The target is a DUF465 domain-containing protein from Alphaproteobacteria.

Target sequence: MNPLLKALKARHSVIDDKIDHEQRARRPDGLRIMALKKIRLRIREQIEFLERAGRLGKPLVVVRRRRLNPGFAVP

Starting minibinder sequence: HSRARVAALRRSFTRSIARFRRTRSSEVAIDFLVSALSLIMSLKAEGGEENKEPIRQASALFLAFIDEVIRVL

Computed backbone of the complex, before any changes:
């Protein structure tokens, strides 16, 4: 497995655990949860990008127009 | 050159991590993380043996910032 990918998955898991723990707290800190979720989202996006780049199952020209496709590439 | 881009990222790391420690701002953290990942992805797309070490260095800065986020938040 790609060393960066392995490291990202480990950090994603740690942050995921922190969110779960805070959500179970007697008085959860909603601002802290939101901040952690934003970071987790960025890590997950990079994990998925690296996994897709490693497979290269689709034409690179279409996929590489990411900044022109604000959402996931449907067509 | 790729080494200059990593040096600029390292300087940004120093400023951003200090600011993140003071503010605990997720925006400060995300701004740095996005910048680091953009460089990593650009270097990977460019390829070449000369980019292997710059990619490793940028990845180390990215992961170090995440570890600080985990510690602080």
């Amino acid at each position: 497995m790609n060393p960066l990918l392995k490291a990202l998955k480990a950090r994603h898991s740690v942050i995921d655990d922190k969110i779960d723990h805070e959500q179970r707290a007697r008085r959860p800190d909603g601002l802290r949860i939101m901040a952690l979720k934003k970071i987790r989202l960025r890590i997950r996006e990079q994990i998925e990008f690296l996994e897709r780049a490693g497979r290269l199952g689709k034409p690179l020209v279409v996929v590489r127009r990411r900044r022109l496709n604000p959402g996931f590439a449907v067509p | 050159h790729s080494r200059a881009r990593v040096a600029a990222l390292r300087r940004s790391f120093t400023r951003s991590i200090a600011r993140f420690r003071r503010t605990r701002s997720s925006e400060v953290a995300i701004d740095f993380l996005v910048s680091a990942l953009s460089l990593i992805m650009s270097l990977k797309a460019e390829g070449g043996e000369e980019n292997k070490e710059p990619i490793r260095q940028a990845s180390a800065l990215f992961l170090a910032f995440i570890d600080e986020v985990i510690r602080v938040l």

All structures here are computed rather than measured, as is every verdict on whether a mutation helps binding, harms it or leaves it alone.

What does p.Leu63Ser do in the binder's third helix? It is predicted to diminish binding. Leu63 rests against the target's Leu4, Ala7 and Arg11, whereas serine only grazes Arg11, probably because it is too short to span this patch. The starting sequence remains the working design.

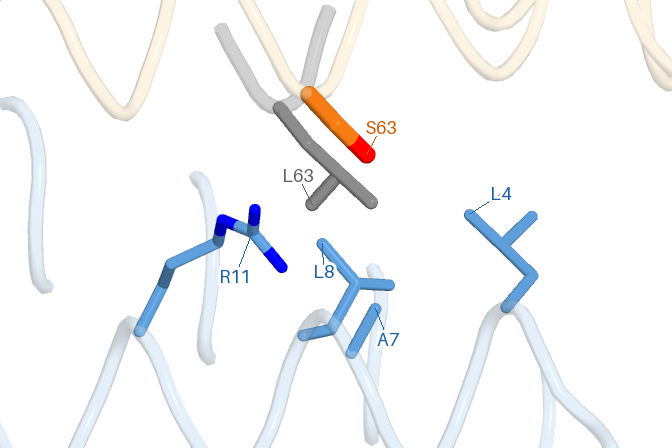
Position 63 in p.Leu63Ser, with the old side chain in gray, the new one in orange, and target residues Leu4, Ala7, Leu8 and Arg11 in blue. The close-ups each come from a single predicted structure, whose polar contacts are dashed; the description keeps to bonds found in a majority of the models.

How does a charge reversal in the second helix, p.Lys44Glu, fare? The prediction is essentially unchanged. Lysine makes only glancing contact with target Leu50, and glutamate lies against target Phe49. Neither pairs with a charged target residue, which may explain the indifference. Lys44 stays.

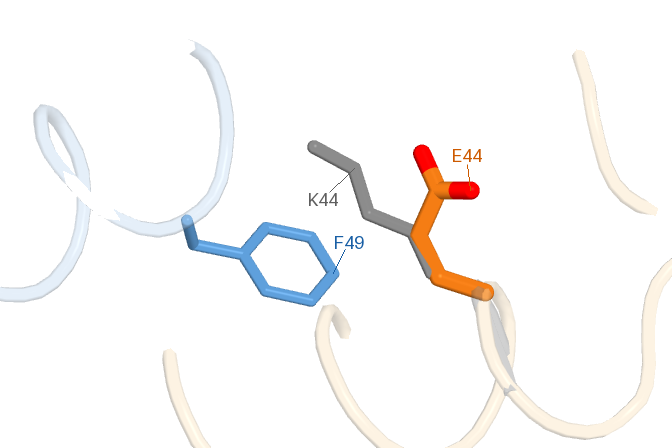
The p.Lys44Glu site beside target Phe49, with the old binder laid onto the new pose.

What if p.Val69Ala shortens a side chain in the third helix? This candidate comes out ahead in the prediction and becomes the working design. Alanine gives up most of valine's contact with target Ile39, but the binder's neighboring Ile70 now reaches target Lys18. The smaller residue may let the end of the helix settle more comfortably.

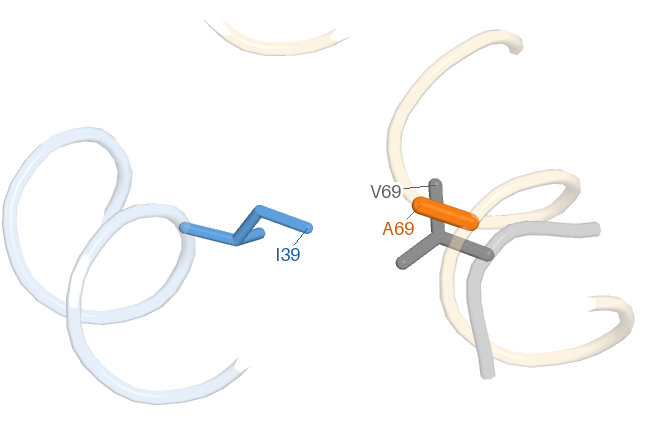
The p.Val69Ala site with target Ile39.

What comes of p.Leu73Asp, at the binder's C-terminus? The candidate is a far poorer predicted binder and is set aside. Leu73 leans on target Leu36 and forms a backbone hydrogen bond with target Arg32, while aspartate holds no steady contact. Binder Ile30 also loses touch with target Arg42. The leucine seems to anchor the chain end, a job that a negative charge cannot take over despite the nearby arginine.

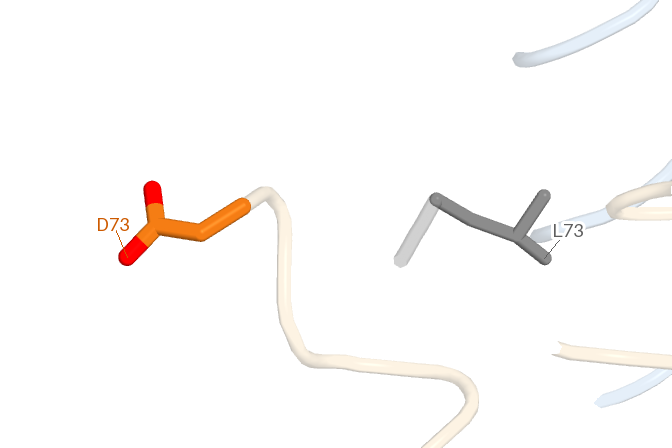
The p.Leu73Asp site, with the old binder laid onto the new pose and no target residue close enough to draw.

How does the third helix respond to p.Ile70Glu? The candidate is predicted to bind much worse, so Ile70 is retained. Isoleucine fits among the target's Arg11, Val14, Ile15 and Lys18. Glutamate keeps only Val14 and Ile15 and makes no salt bridge with either basic residue, so it probably pays the cost of shedding water without compensation.

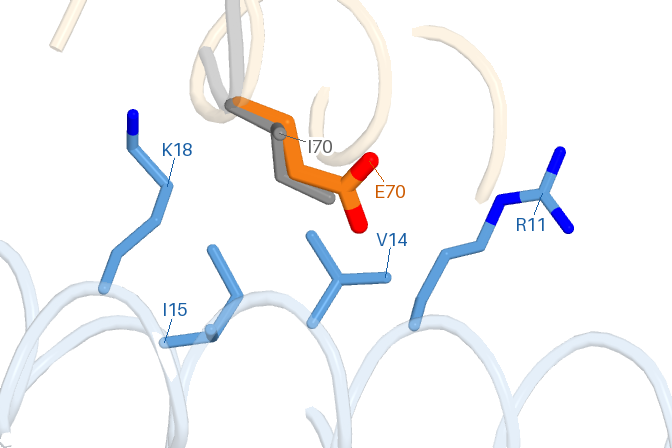
The p.Ile70Glu site among target Arg11, Val14, Ile15 and Lys18.

What about p.Ile66Glu, one helical turn earlier? It is computed to be strongly unfavorable and is not kept. Ile66 nestles against target Arg11 and Ile43. The glutamate candidate cannot be placed reliably on the target, so its contacts are unknown, but a charge in a largely nonpolar seat is a plausible cause.

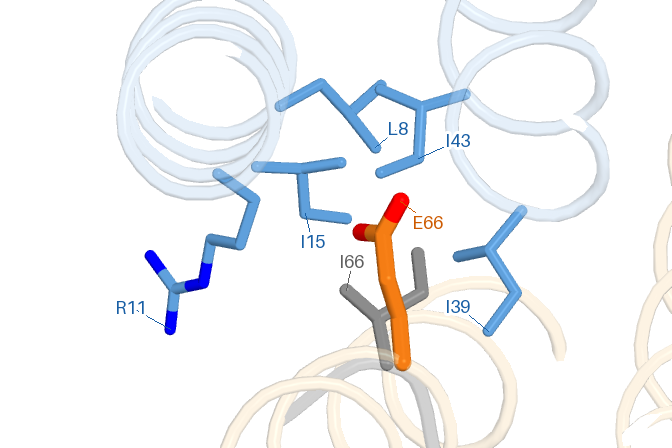
The p.Ile66Glu candidate laid onto the earlier design's pose, with target Leu8, Arg11, Ile15, Ile39 and Ile43.

What happens when p.Ile40Asn puts a polar amide in the second helix? The candidate is a better predicted binder, and Asn40 joins Ala69 in the working design. Isoleucine only brushes target Gln46, whereas asparagine sits against target Phe49. Elsewhere, binder Leu37, Lys44 and Phe62 gain contacts with target Phe49, Ala53 and Ile43, respectively. The benefit may therefore come from a closer fit across the surrounding surface.

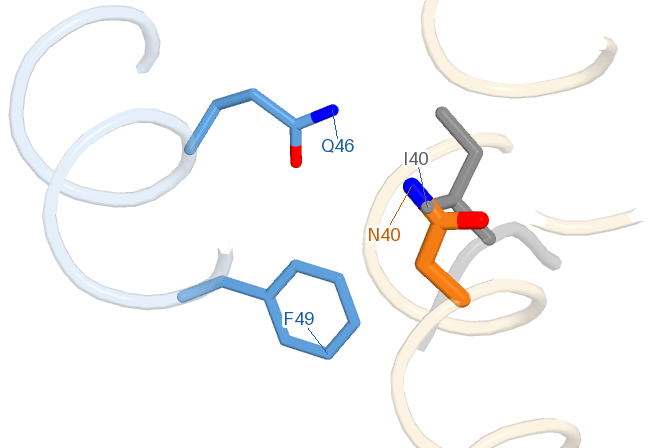
The p.Ile40Asn site with target Gln46 and Phe49.

How does a large aromatic at the same position, p.Asn40Trp, compare? It comes out behind in the prediction, and Asn40 stays. Tryptophan reaches target Leu4 and Leu50 as well as Phe49, but binder Leu37 loses target Phe49 and binder Lys44 loses target Ala53. A bulky residue can touch more of the target while apparently holding its neighbors away.

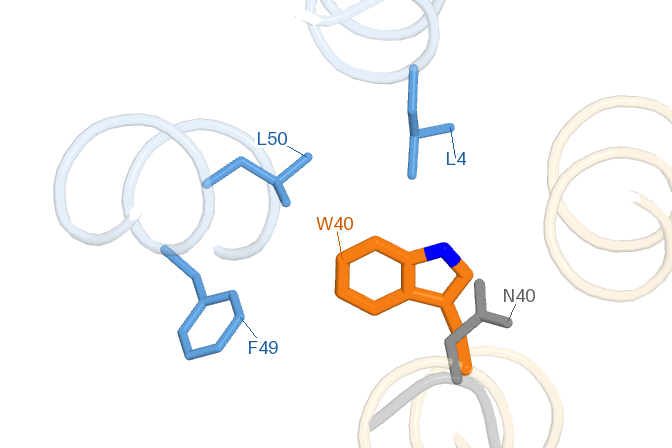
The p.Asn40Trp site with target Leu4, Phe49 and Leu50, the old binder laid onto the new pose.

What does exchanging rings through p.Phe62His do in the third helix? It is predicted to boost binding and is carried into the working design. Phenylalanine contacts target Leu8, Arg42, Ile43 and Gln46. Histidine keeps the packing with Leu8 and forms a hydrogen bond to Gln46, suggesting that a polar ring suits this partly polar spot.

The second helix changes its contacts too, so the hydrogen bond may not be the whole explanation. Binder Ser26 gains target Lys38 and Ile39, and binder Ala29 also gains Ile39. Meanwhile, binder Ile30, Leu33 and Asn40 release target Ile39, Arg42 and Phe49, respectively.

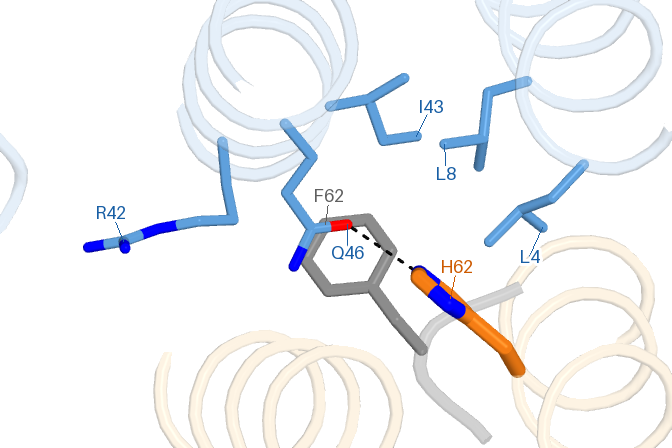
The p.Phe62His site among target Leu4, Leu8, Arg42, Ile43 and Gln46.

Does a more flexible side chain in the second helix, p.Ile30Met, make a difference? Predicted binding holds level, and the mutation is not adopted. Both residues lie along target Lys38 and Arg42. The candidate adds a backbone hydrogen bond from position 30 to Arg42, and binder Leu33 regains contact with that arginine, without evident benefit.

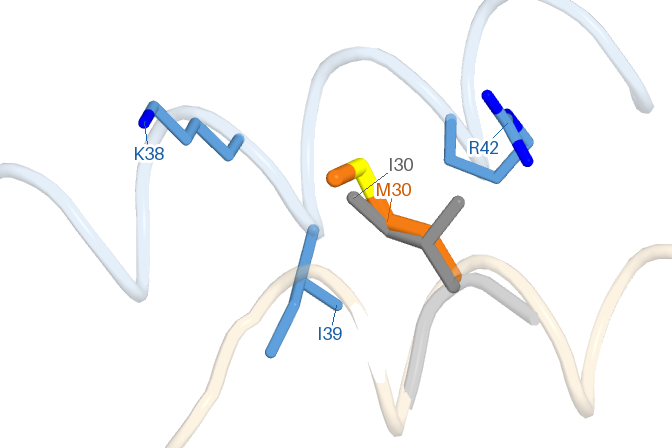
The p.Ile30Met site with target Lys38, Ile39 and Arg42.

What follows from p.Glu27Phe, near the start of the second helix? The candidate is predicted to bind about as well as the working design, which keeps Glu27. Glutamate only skims target Lys38, and phenylalanine finds no lasting partner, so there seems to be little to lose or gain here.

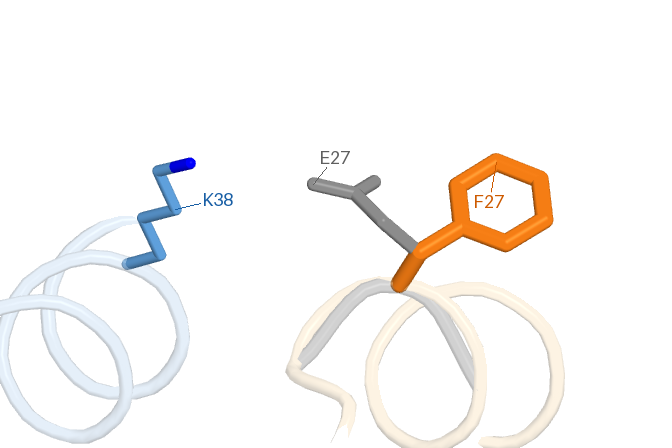
The p.Glu27Phe site near target Lys38.

What if p.Asp67Glu lengthens an acidic side chain in the third helix? The mutation is computed to be neutral, so Asp67 stays. Either acid forms a salt bridge with target Arg11. Glutamate also lies against that arginine while binder Leu63 loses contact with it, and binder His62 gains target Leu4. These shifts appear to balance out.

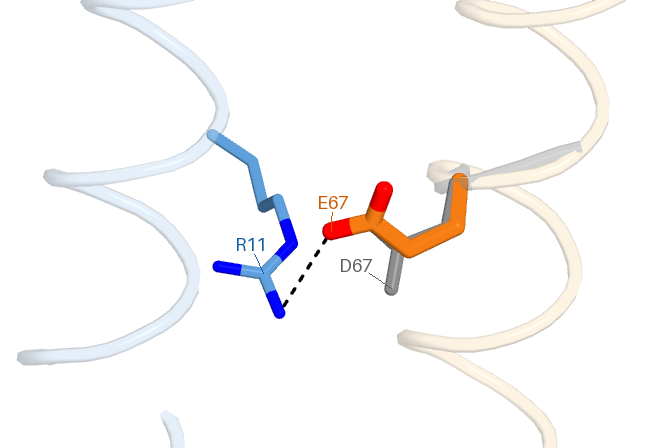
The p.Asp67Glu site with target Arg11.

How does p.Val34Asp, in the middle of the second helix, turn out? It ties with the working design in the prediction and is not taken up. Valine rests on target Arg42, whereas aspartate forms a salt bridge with it and a hydrogen bond with target Gln46. The new polar bonds may only repay the lost packing and the cost of taking a carboxylate out of water.

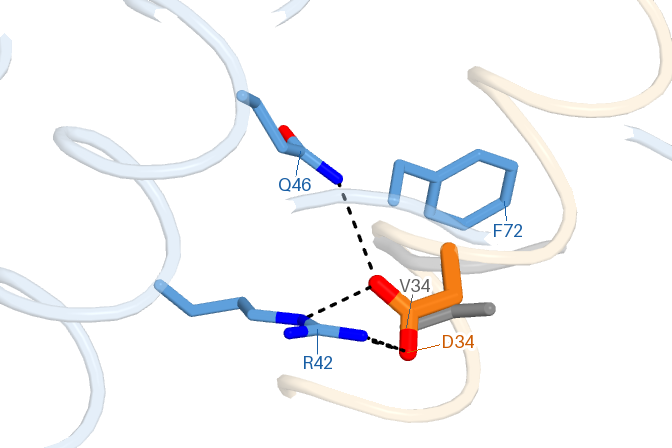
The p.Val34Asp site with target Arg42, Gln46 and Phe72.

What is the effect of removing a second-helix side chain with p.Glu27Gly? Predicted binding is much the same, and the working design is unchanged. Glycine has no stable target contact, but all it gives up is glutamate's faint touch on target Lys38. Together with the phenylalanine result, this suggests that position 27 contributes little to the interface.

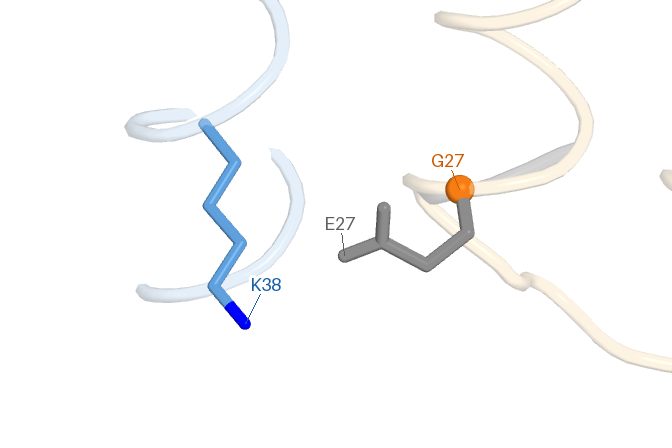
The p.Glu27Gly site near target Lys38.

What does an added methyl group, p.Ser59Thr, do in the third helix? The candidate comes out neither ahead nor behind in the prediction, and Ser59 remains. Serine scarcely reaches target Leu4, while threonine settles against it, as does binder His62. This extra packing at the edge of the interface may be too modest to matter.

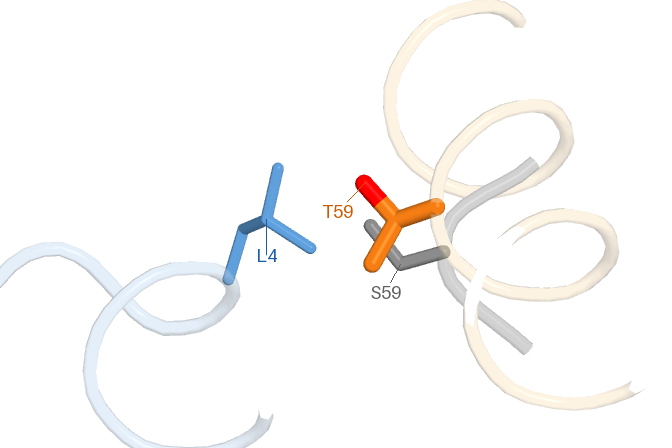
The p.Ser59Thr site with target Leu4.

How does the second helix take p.Leu37His? Computed binding is about equal, and Leu37 is kept. Histidine meets the same target residues as leucine: Gln46, Phe49 and Leu50. Covering this surface seems to count for more than whether the side chain is aliphatic or a polar ring.

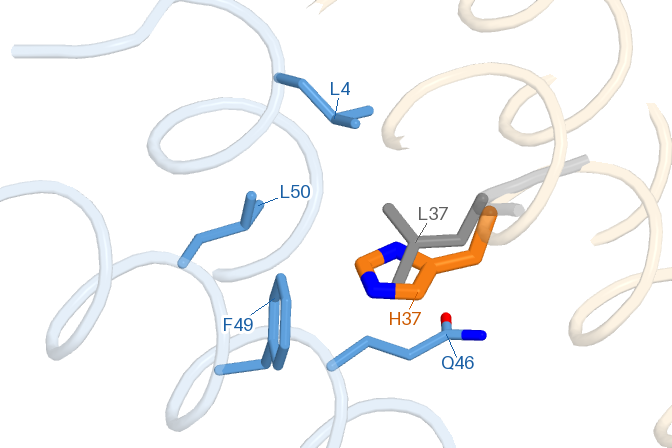
The p.Leu37His site among target Leu4, Gln46, Phe49 and Leu50.

What happens when p.Leu63Glu brings a charge to the third helix? The prediction shows no real change, so Leu63 stays. Glutamate retains leucine's contacts with target Ala7 and Arg11, and although it loses target Leu4, binder His62 picks that residue up. Since serine is unfavorable here and glutamate is tolerated, reach probably matters more than a purely nonpolar character.

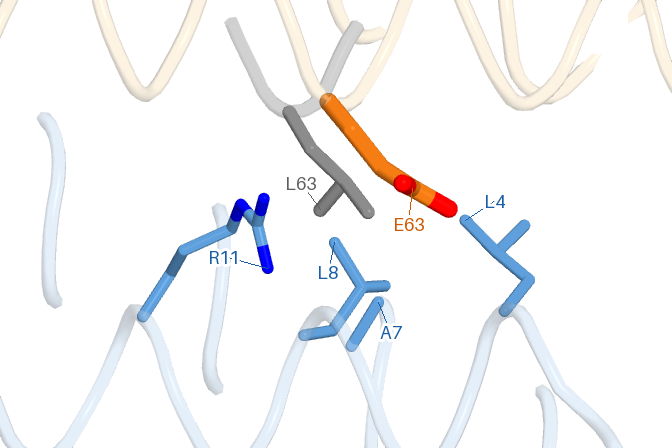
The p.Leu63Glu site with target Leu4, Ala7, Leu8 and Arg11.

Where does p.Ile66Asp, a short acid in the third helix, leave the design? It falls far behind in the prediction and is dropped. Isoleucine's seat against target Arg11 and Ile43 gives way to a complex with no dependable arrangement. As with glutamate, the likely difficulty is burying a charge, though no new contacts are available to confirm it.

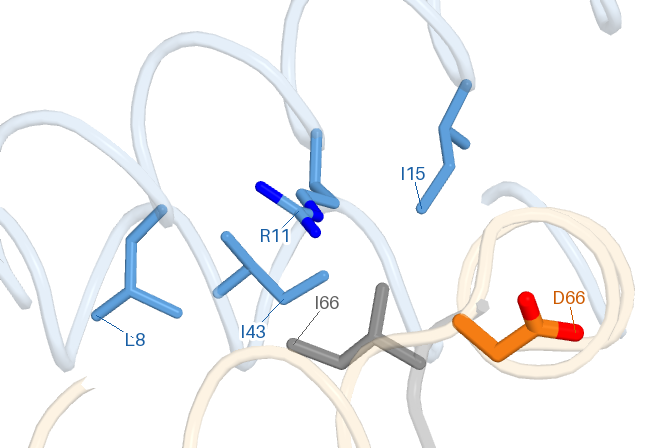
The p.Ile66Asp candidate laid onto the earlier design's pose, with target Leu8, Arg11, Ile15 and Ile43.

How does p.Ile66Glu fare now that the binder carries Asn40 and His62? Again it is predicted to diminish binding greatly, and Ile66 is retained. Isoleucine still lies against target Arg11 and Ile43, while the placement of the glutamate candidate remains uncertain. Similar results with two acids, and in two backgrounds for glutamate, suggest that negative charge does not suit this position.

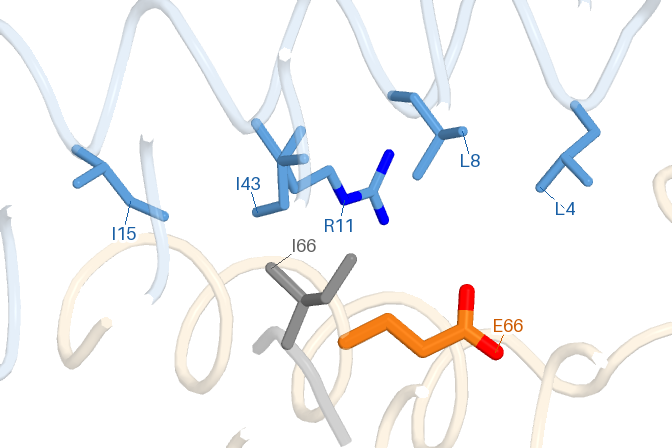
The p.Ile66Glu candidate laid onto the earlier design's pose, with target Leu4, Leu8, Arg11, Ile15 and Ile43.

The best design overall is p.Ile40Asn+p.Phe62His+p.Val69Ala. It is predicted to bind far better than the starting minibinder, and its interface is modelled with confidence.

Final sequence: HSRARVAALRRSFTRSIARFRRTRSSEVAIDFLVSALSLNMSLKAEGGEENKEPIRQASALHLAFIDEAIRVL

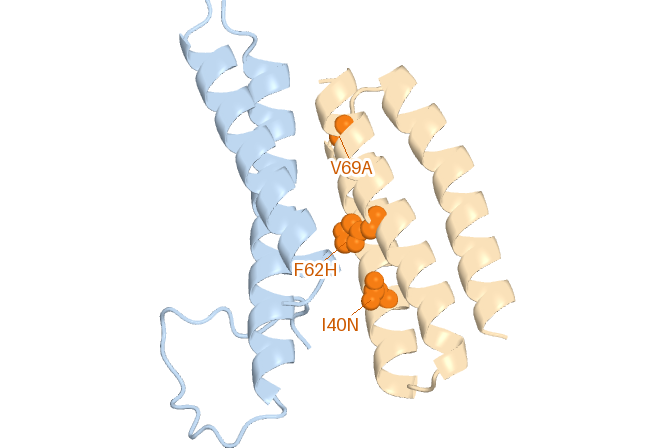
The whole final complex, with the target in pale blue, the binder in pale orange, and the side chains changed by p.Ile40Asn+p.Phe62His+p.Val69Ala as orange spheres.

Against this target, the predictions favor a nonpolar ridge running along the binder's third helix to its C-terminus. Ile66 sits on target Arg11 and Ile43, Ile70 on target Arg11, Val14 and Ile15, and Leu73 on target Ala35 and Leu36. Beside the ridge, they favor a side chain at 63 long enough to reach target Ala7 and Arg11, and a histidine at 62 that touches target Leu8 while hydrogen bonding to target Gln46. Either acid at 67 can pair with target Arg11.

On the second helix, binder positions 26, 29, 30, 33, 34, 37 and 41 cover the target from Ala35 to Leu50, and the replacements tried at 30, 34 and 37 are tolerated. Modest size is favored at binder positions 40 and 69, with asparagine and alanine preferred.

The predictions argue against great bulk at 40, a side chain as short as serine at 63 and, above all, acids at 66, 70 or 73, however inviting the target's nearby arginines and lysines may look.